Biochemist: Which surface does the nanobody cover on this RNA polymerase sigma-70 region 2 domain-containing protein?

The target sequence is: MSRFQKNTTRKEAFKEIIDNYSRKLYCFLRKLGIDHEDIDELIQDVFLKLWRTEIFKSAIDLALYHLTAMHAMVFLEKAMVQVNGLTSKELMIIILKDQEEFNLTQIAQIMTSSVDEIRRIFEWACLRSINRIYKISKYGTHA

The starting nanobody is: DVQLQASGGGSVQAGGSLRLSCVASQNVSDFDSVGWYRQVPGSQRERVALILIGLPILAGSVEGRFTISRDNAKNSIYLQMNNLKPEDSAVYYCRARDSTIYWGQGTQVTVSS

In silico complex, binder last:
């Protein structure tokens, strides 16, 4: 019977967050076109950063998506990945809006940007070629 | 300059057990995460078990059969593999990570049916 349980509450909360969000974050990163081995490392980075900030706020899903989006943006920019003619930022915003179902205010928080900037980018991407890209992307990005 | 030396692989009949060991050239507690990955030729390397900030996290396919542990005094990480199946046959790699990812040499595990 473990008697060091009094300091395990933080680790227990952290383990629950890992268990509850790992698959969701994995699927999100797959939709961004990131390969399995890179996703495994990115998710470890996200959870390490969450632990180091020591912030398990009530808005944990926004915090996790913020950390995940920031790490993914760095990865996508380095890899110079372009999916269906979208920039990495355009793709991120579209996936967050249409696949992860965040509203524009939440996306602005996730991306550390103004709502007006996020709206402009989303509307431009939609107007430019979204119908063709969404049809191809839905078929080609299903696991 | 971190070095990891994995050992303990071998051949075993299905249902058997093996214990993998990995010795690090520095304290294993200094890493953000330490663990075991495996790879079958022609496939991507997959995570088997990880200690992330002291928390053991196992792949679903080995949950209940494998146990990961560490011995900080010996700078060692262990993978106890019980009830082995032919599907567990692979090269197993010890992996440790801080700002850099370090891989050990592989150790072959072969499980005969």
């Amino acid at each position: 019977m473990s008697r060091f349980q009094k300091n395990t509450t933080r680790k227990e909360a952290f383990k629950e967050i890992i268990d509850n969000y790992s698959r969701k974050l994995y699927c999100f990163l797959r939709k961004l076109g990131i390969d399995h081995e890179d996703i495994d490392e990115l998710i470890q980075d996200v959870f390490l950063k969450l632990w180091r900030t020591e912030i398990f706020k009530s808005a944990i899903d926004l915090a996790l998506y913020h950390l995940t989006a920031m790490h993914a943006m760095v990865f996508l920019e380095k890899a110079m990945v372009q999916v269906n003619g979208l920039t990495s930022k355009e793709l991120m915003i579209i996936i967050l809006k249409d696949q992860e179902e965040f509203n524009l205010t939440q996306i602005a928080q996730i991306m550390t940007s103004s709502v007006d900037e996020i709206r402009r980018i989303f509307e431009w991407a939609c107007l430019r070629s979204i119908n063709r890209i969404y049809k191809i992307s839905k078929y080609g990005t299903h696991a | 300059d971190v070095q990891l030396q994995a050992s303990g692989g071998g051949s075993v009949q299905a249902g058997g057990s093996l214990r993998l060991s990995c010795v690090a050239s520095q304290n294993v507690s200094d890493f953000d995460s330490v663990g075991w990955y495996r790879q079958v030729p022609g496939s991507q390397r997959e995570r088997v078990a990880l200690i992330l900030i002291g928390l053991p996290i196992l792949a679903g396919s080995v949950e209940g059969r494998f146990t990961i542990s560490r011995d900080n005094a010996k700078n060692s990480i262990y993978l106890q593999m019980n009830n082995l199946k032919p599907e567990d046959s692979a090269v197993y790699y010890c992996r440790a990570r801080d700002s850099t990812i370090y891989w050990g040499q592989g150790t072959q595990v072969t499980v005969s049916s």

Structural biologist: A mostly helical one. Target Phe14, Ile18, Leu48 and Trp51 form a hydrophobic patch bordered by Lys11, Lys15 and Arg52, while target Gln44 lies among the acidic Glu37, Asp40, Glu41 and Asp45. Numbering is sequential along each chain, with no antibody scheme. All structures and binding outcomes here are computer predictions, not measurements.

Biochemist: What does I57P do in CDR2?

Structural biologist: It is predicted to diminish binding sharply. Binder Ile57 rests against target Ile18, and with proline the nanobody cannot be placed reliably. Proline may distort the backbone here. The starting design remains the parent sequence, on which substitutions are made.

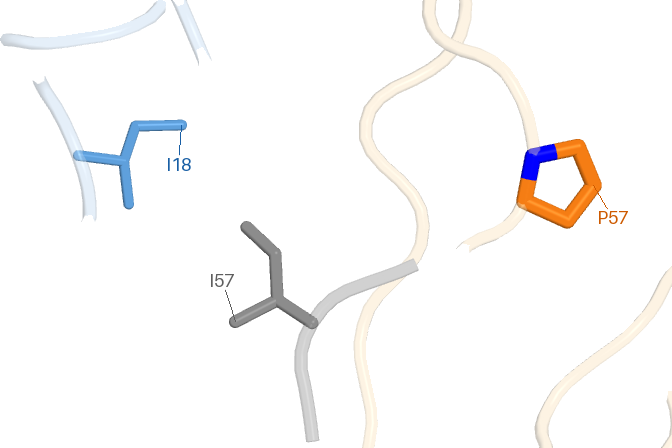
I57P overlaid on the parent's pose near target Ile18, with the old side chain gray, the new one orange and target residues blue. The close-ups each come from a single predicted structure, whose polar contacts are dashed; a bond that most other predictions lack is treated as absent in the text.

Biochemist: And reversing a CDR3 charge with R97E?

Structural biologist: That is predicted to diminish binding, so it is dropped. Binder Arg97 forms salt bridges with target Glu41 and Asp45 and hydrogen-bonds to the Glu41 backbone. Glu97 instead pairs with target Arg52 in a different pose, plausibly because the acidic patch repels it.

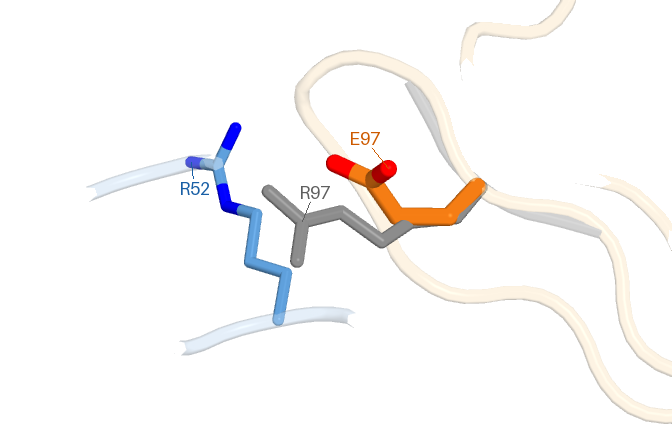
R97E with target Arg52, the old binder superimposed on the new pose.

Biochemist: What about L52F in CDR2?

Structural biologist: This substitution is predicted to boost binding, and it enters the parent sequence. Binder Leu52 touches only target Leu48, whereas Phe52 also reaches Phe14, Ile18, Gln44 and Phe47. The larger ring appears to fill hydrophobic space that leucine leaves open.

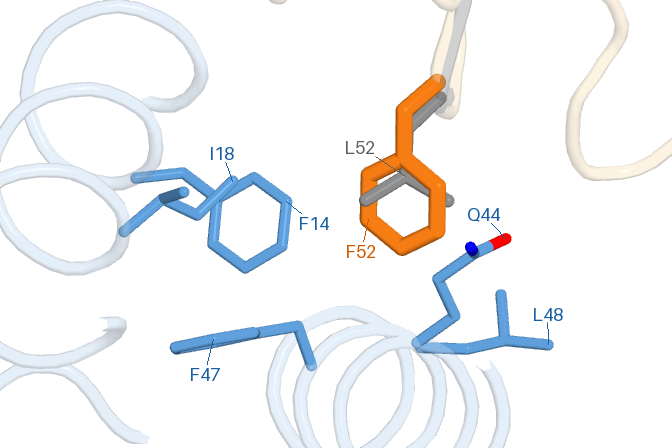
L52F among target Phe14, Ile18, Gln44, Phe47 and Leu48.

Biochemist: Next door, how do I53M and G54K fare together?

Structural biologist: They are predicted to diminish binding greatly, and neither is kept. Binder Ile53 lies against target Phe14, Leu48 and Trp51, with a backbone hydrogen bond to Lys11. Met53 retains only Leu48 and Trp51. Like the glycine before it, binder Lys54 just grazes target Lys11, but it brings a like charge close. Binder Phe52 also loses target Ile18, and binder Leu55 loses Lys11. Either substitution could be responsible.

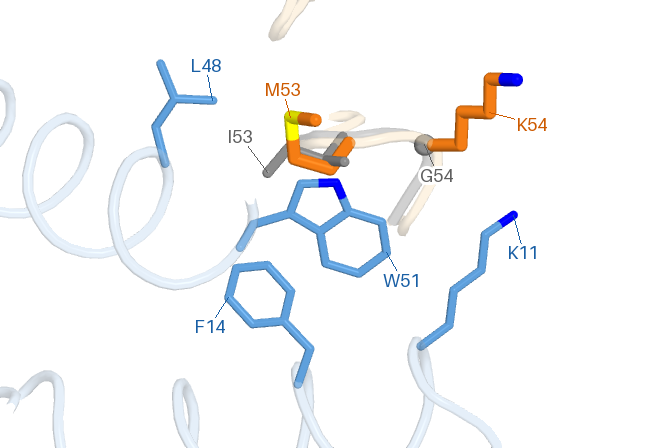
I53M and G54K beside target Lys11, Phe14, Leu48 and Trp51.

Biochemist: What happens with D32N in CDR1?

Structural biologist: Predicted binding is essentially unchanged, and the parent sequence keeps Asp32. Both side chains touch target Leu48, and the salt bridge to target Arg52 becomes a hydrogen bond. A neutral polar partner seems sufficient there.

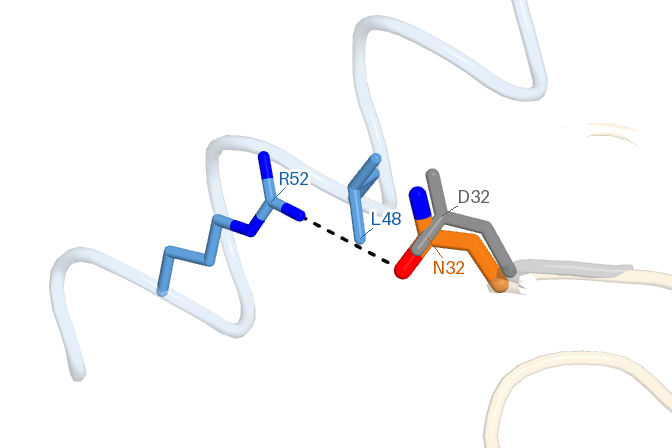
D32N with target Leu48 and Arg52.

Biochemist: And D32L combined with P56E in CDR2?

Structural biologist: The pair is predicted to diminish binding markedly and is set aside. Binder Leu32 still meets target Leu48 but gives up Arg52, and binder Ile53 loses its Leu48 contact. Binder position 56 only brushes target Lys15 with either residue. The cost could come from the missing polar partner, from losing proline's rigidity, or both.

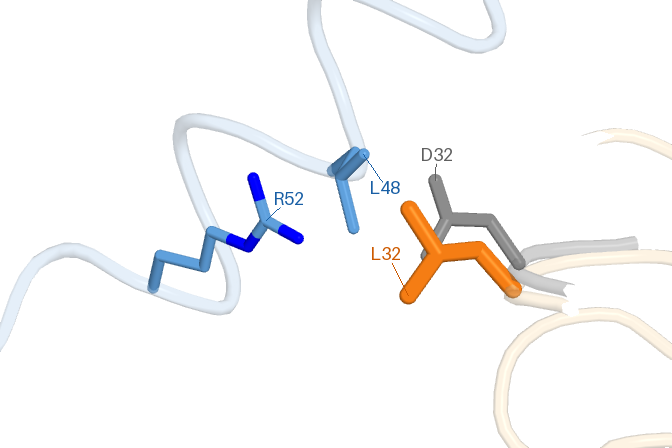
D32L with target Leu48 and Arg52.

Biochemist: What does the model make of I57L?

Structural biologist: It predicts about the same binding, so Ile57 stays. In the current parent, that isoleucine contacts target Lys15. Leucine touches both Lys15 and Ile18, and binder Arg45 gains a backbone hydrogen bond to target His36. Those additions bring no evident advantage.

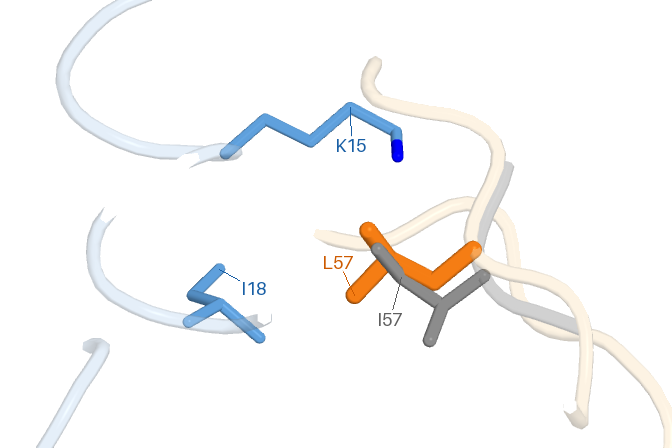
I57L next to target Lys15 and Ile18.

Biochemist: How about S33D in CDR1?

Structural biologist: It is predicted to diminish binding severely, and Ser33 is retained. The binder's serine hydrogen-bonds to target Gln44, while the aspartate design has no dependable pose. A negative charge may be unwelcome so near the target's acidic residues.

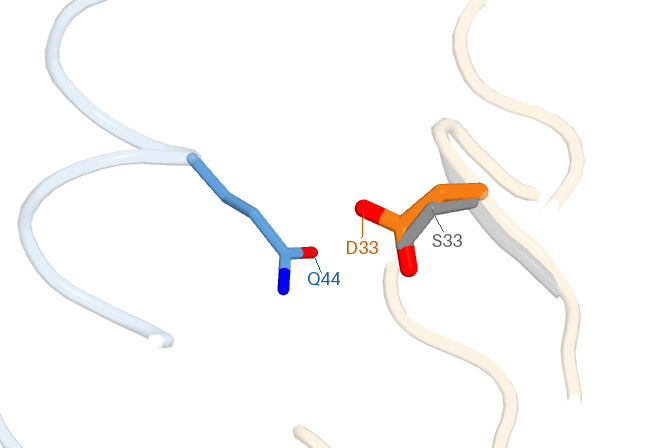
S33D overlaid on the parent's pose beside target Gln44.

Biochemist: Suppose S33Q comes with I53V?

Structural biologist: Together they are predicted to diminish binding substantially, so the parent sequence stands. Binder Gln33 touches target Gln44 without serine's hydrogen bond. The shorter Val53 keeps target Phe14 and Trp51 but loses Leu48 and the backbone bond to Lys11. Both sites give something up, and their effects cannot be separated.

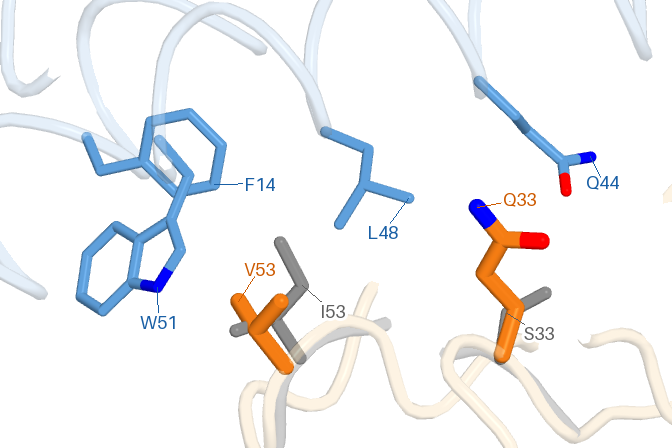
I53V and S33Q with target Phe14, Gln44, Leu48 and Trp51.

Biochemist: What follows from D32E plus R95M in CDR3?

Structural biologist: Binding is predicted to diminish steeply, and both are discarded. In the parent, binder Asp32 pairs with target Arg52, while binder Arg95 pairs with target Glu41 and hydrogen-bonds to target Gln44. This design's pose is too uncertain to read. Removing a positive charge from the acidic patch is a plausible cause, though the longer Glu32 may contribute.

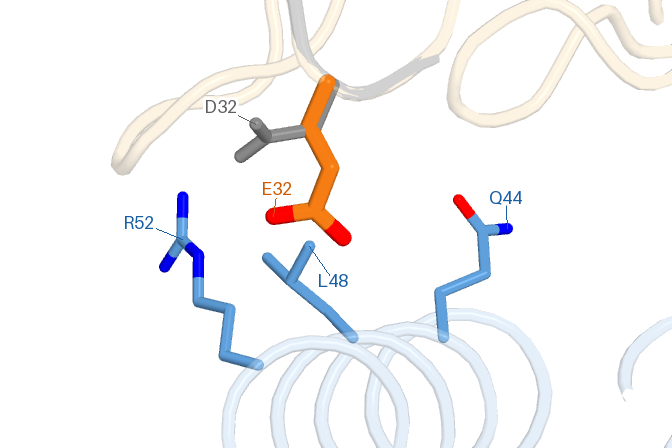
D32E superimposed on the parent's pose, with target Gln44, Leu48 and Arg52.

Biochemist: And F52D with I101P in CDR3?

Structural biologist: This design is predicted to diminish binding heavily and goes no further. It removes binder Phe52 from the hydrophobic patch and binder Ile101 from against target Glu41, and no trustworthy pose emerges. Burying a charge is probably costly, and proline could also reshape CDR3.

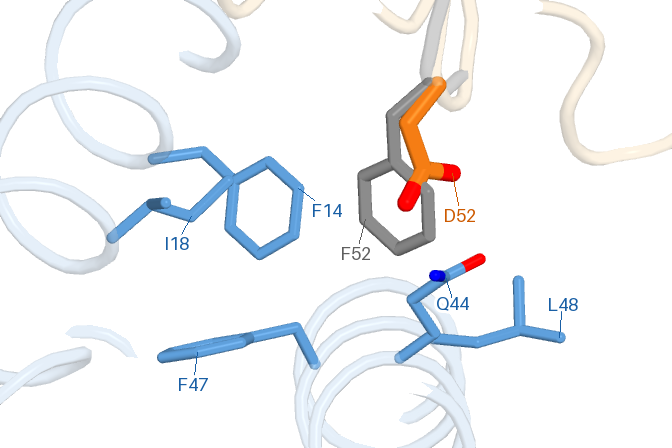
F52D overlaid on the parent's pose among target Phe14, Ile18, Gln44, Phe47 and Leu48.

Biochemist: How does G54D with R97K compare?

Structural biologist: Predicted binding holds roughly level, so the parent sequence is unchanged. Binder Asp54 gains a salt bridge to target Lys11. Binder Lys97 preserves the bridges to target Glu41 and Asp45, though not the bond to the Glu41 backbone. The hydrogen bonds from binder Ser33 and the Ile53 backbone also disappear. Gains and losses may cancel.

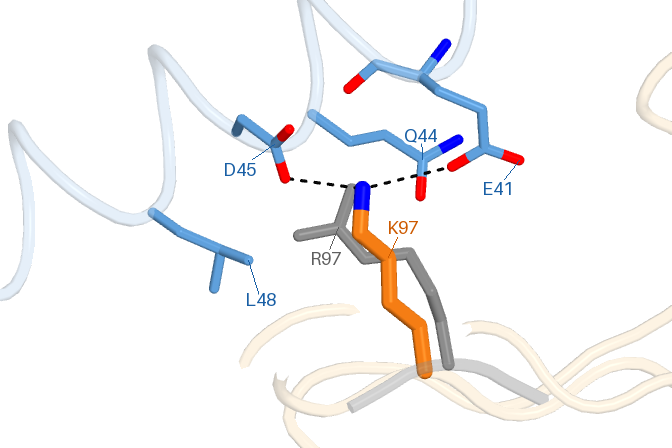
R97K with target Glu41, Gln44, Asp45 and Leu48.

Biochemist: What does I53Y do on its own?

Structural biologist: Tyrosine is predicted to diminish binding drastically and is not adopted. Binder Ile53 fits against target Phe14, Leu48 and Trp51, but the tyrosine design cannot be positioned with confidence. Its bulk or its hydroxyl might be at fault.

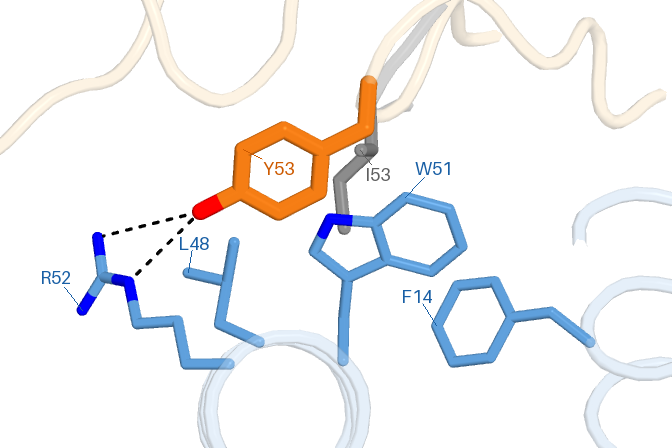
I53Y with target Phe14, Leu48, Trp51 and Arg52.

Biochemist: And I53F?

Structural biologist: It too is predicted to diminish binding greatly, so Ile53 remains. Again no reliable pose replaces isoleucine's packing. Since phenylalanine lacks the hydroxyl, the ring's size or shape is the likelier problem in both designs.

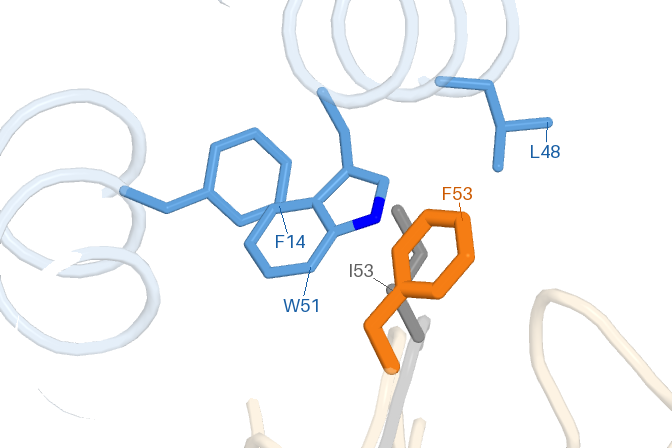
I53F with target Phe14, Leu48 and Trp51.

Biochemist: What about G54D with R95K?

Structural biologist: The combination is predicted to boost binding, and both substitutions join L52F in the parent sequence. Binder Asp54 forms a salt bridge with target Lys11, which glycine hardly touched. Binder Lys95 bridges target Asp40 as well as Glu41, giving up arginine's hydrogen bond to target Gln44. Binder Arg97 now rests against that glutamine, while Ile53 loses its backbone bond to Lys11. Better charge pairing is a reasonable explanation, but neither substitution appears alone, so the credit belongs to the pair.

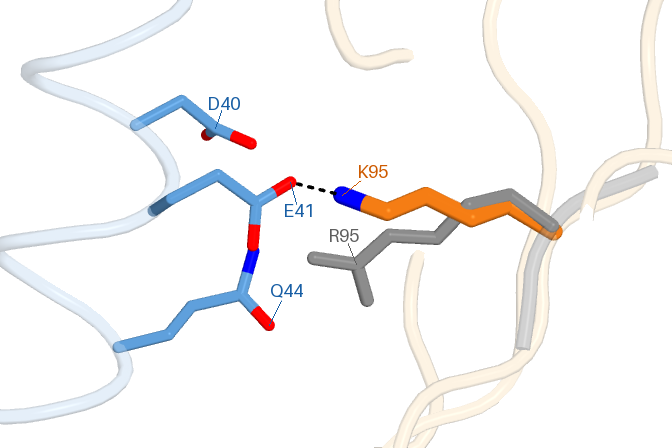
R95K with target Asp40, Glu41 and Gln44.

Biochemist: From there, what do D54V and K95R do?

Structural biologist: They are predicted to diminish binding strongly and are not carried forward. Binder Val54 touches target Lys11 without pairing with its charge. Binder Arg95 keeps target Glu41 and regains target Gln44, but loses Asp40. Hydrogen bonds also vanish between binder Ser33 and target Gln44, and between the binder's own framework Gln44 and target Asp35. The lost salt bridges may matter, though their individual shares are unknown.

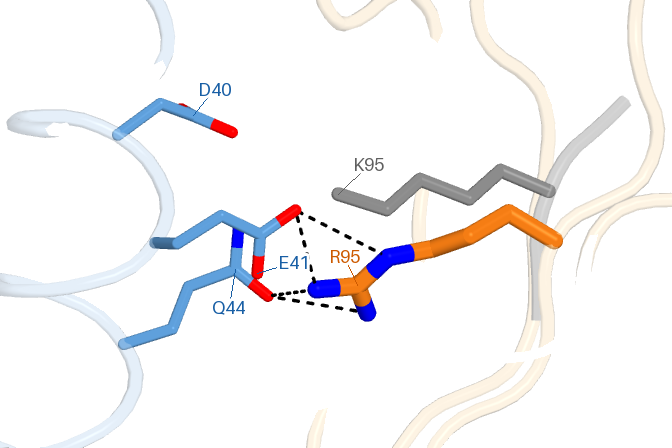
K95R with target Asp40, Glu41 and Gln44.

Biochemist: And K95L alone?

Structural biologist: Leucine is predicted to diminish binding by a wide margin, so Lys95 stays. The bridges to target Asp40 and Glu41 go, and binder Leu95 finds no lasting contact. Binder Arg97 also loses its bridge to Glu41 and trades packing for a hydrogen bond at target Gln44. This suggests that the positive charge at binder position 95 matters.

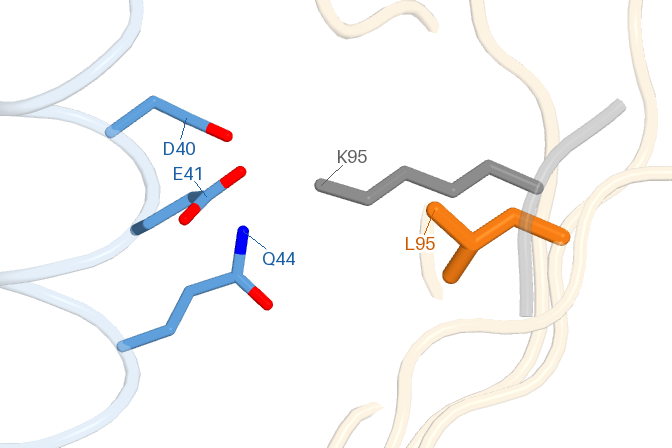
K95L with target Asp40, Glu41 and Gln44.

Biochemist: Which design comes out best overall?

Structural biologist: The one carrying L52F, G54D and R95K. Together these are predicted to boost binding greatly over the start, with moderate confidence in the modelled interface.

Its sequence is: DVQLQASGGGSVQAGGSLRLSCVASQNVSDFDSVGWYRQVPGSQRERVALIFIDLPILAGSVEGRFTISRDNAKNSIYLQMNNLKPEDSAVYYCKARDSTIYWGQGTQVTVSS

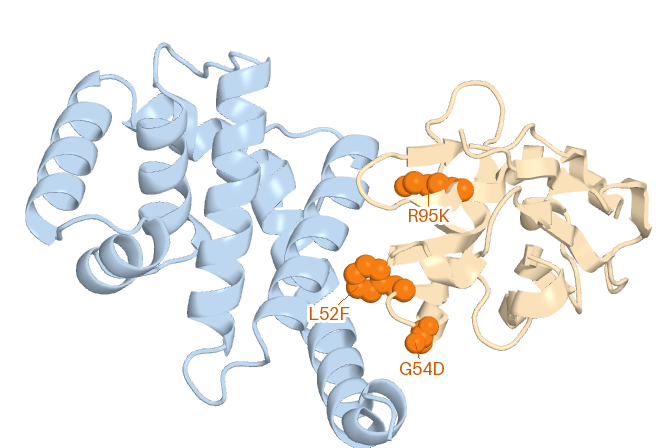
The final complex, with the target pale blue, the binder pale orange and the side chains changed by L52F, G54D and R95K as orange spheres.

Biochemist: So what does this target want from a binder?

Structural biologist: The predictions favor closely fitted hydrophobic side chains flanked by complementary charges. On the hydrophobic patch, that means an aromatic Phe52 and a branched Ile53 from the binder, supported by Leu55 and either isoleucine or leucine at 57. Facing target Asp40, Glu41 and Asp45, they favor positive residues at binder 95 and 97. The best combination has Lys95 and Arg97, along with Asp54 opposite target Lys11. In CDR1, they favor a small Ser33 for target Gln44, and aspartate or asparagine at 32 for target Arg52.

On the binder, they argue against aromatic rings at 53, proline at 57, acidic residues at 33 or 97, and leucine at 95. Aspartate at 52 and lysine or valine at 54 also look risky, though that evidence comes only from paired substitutions.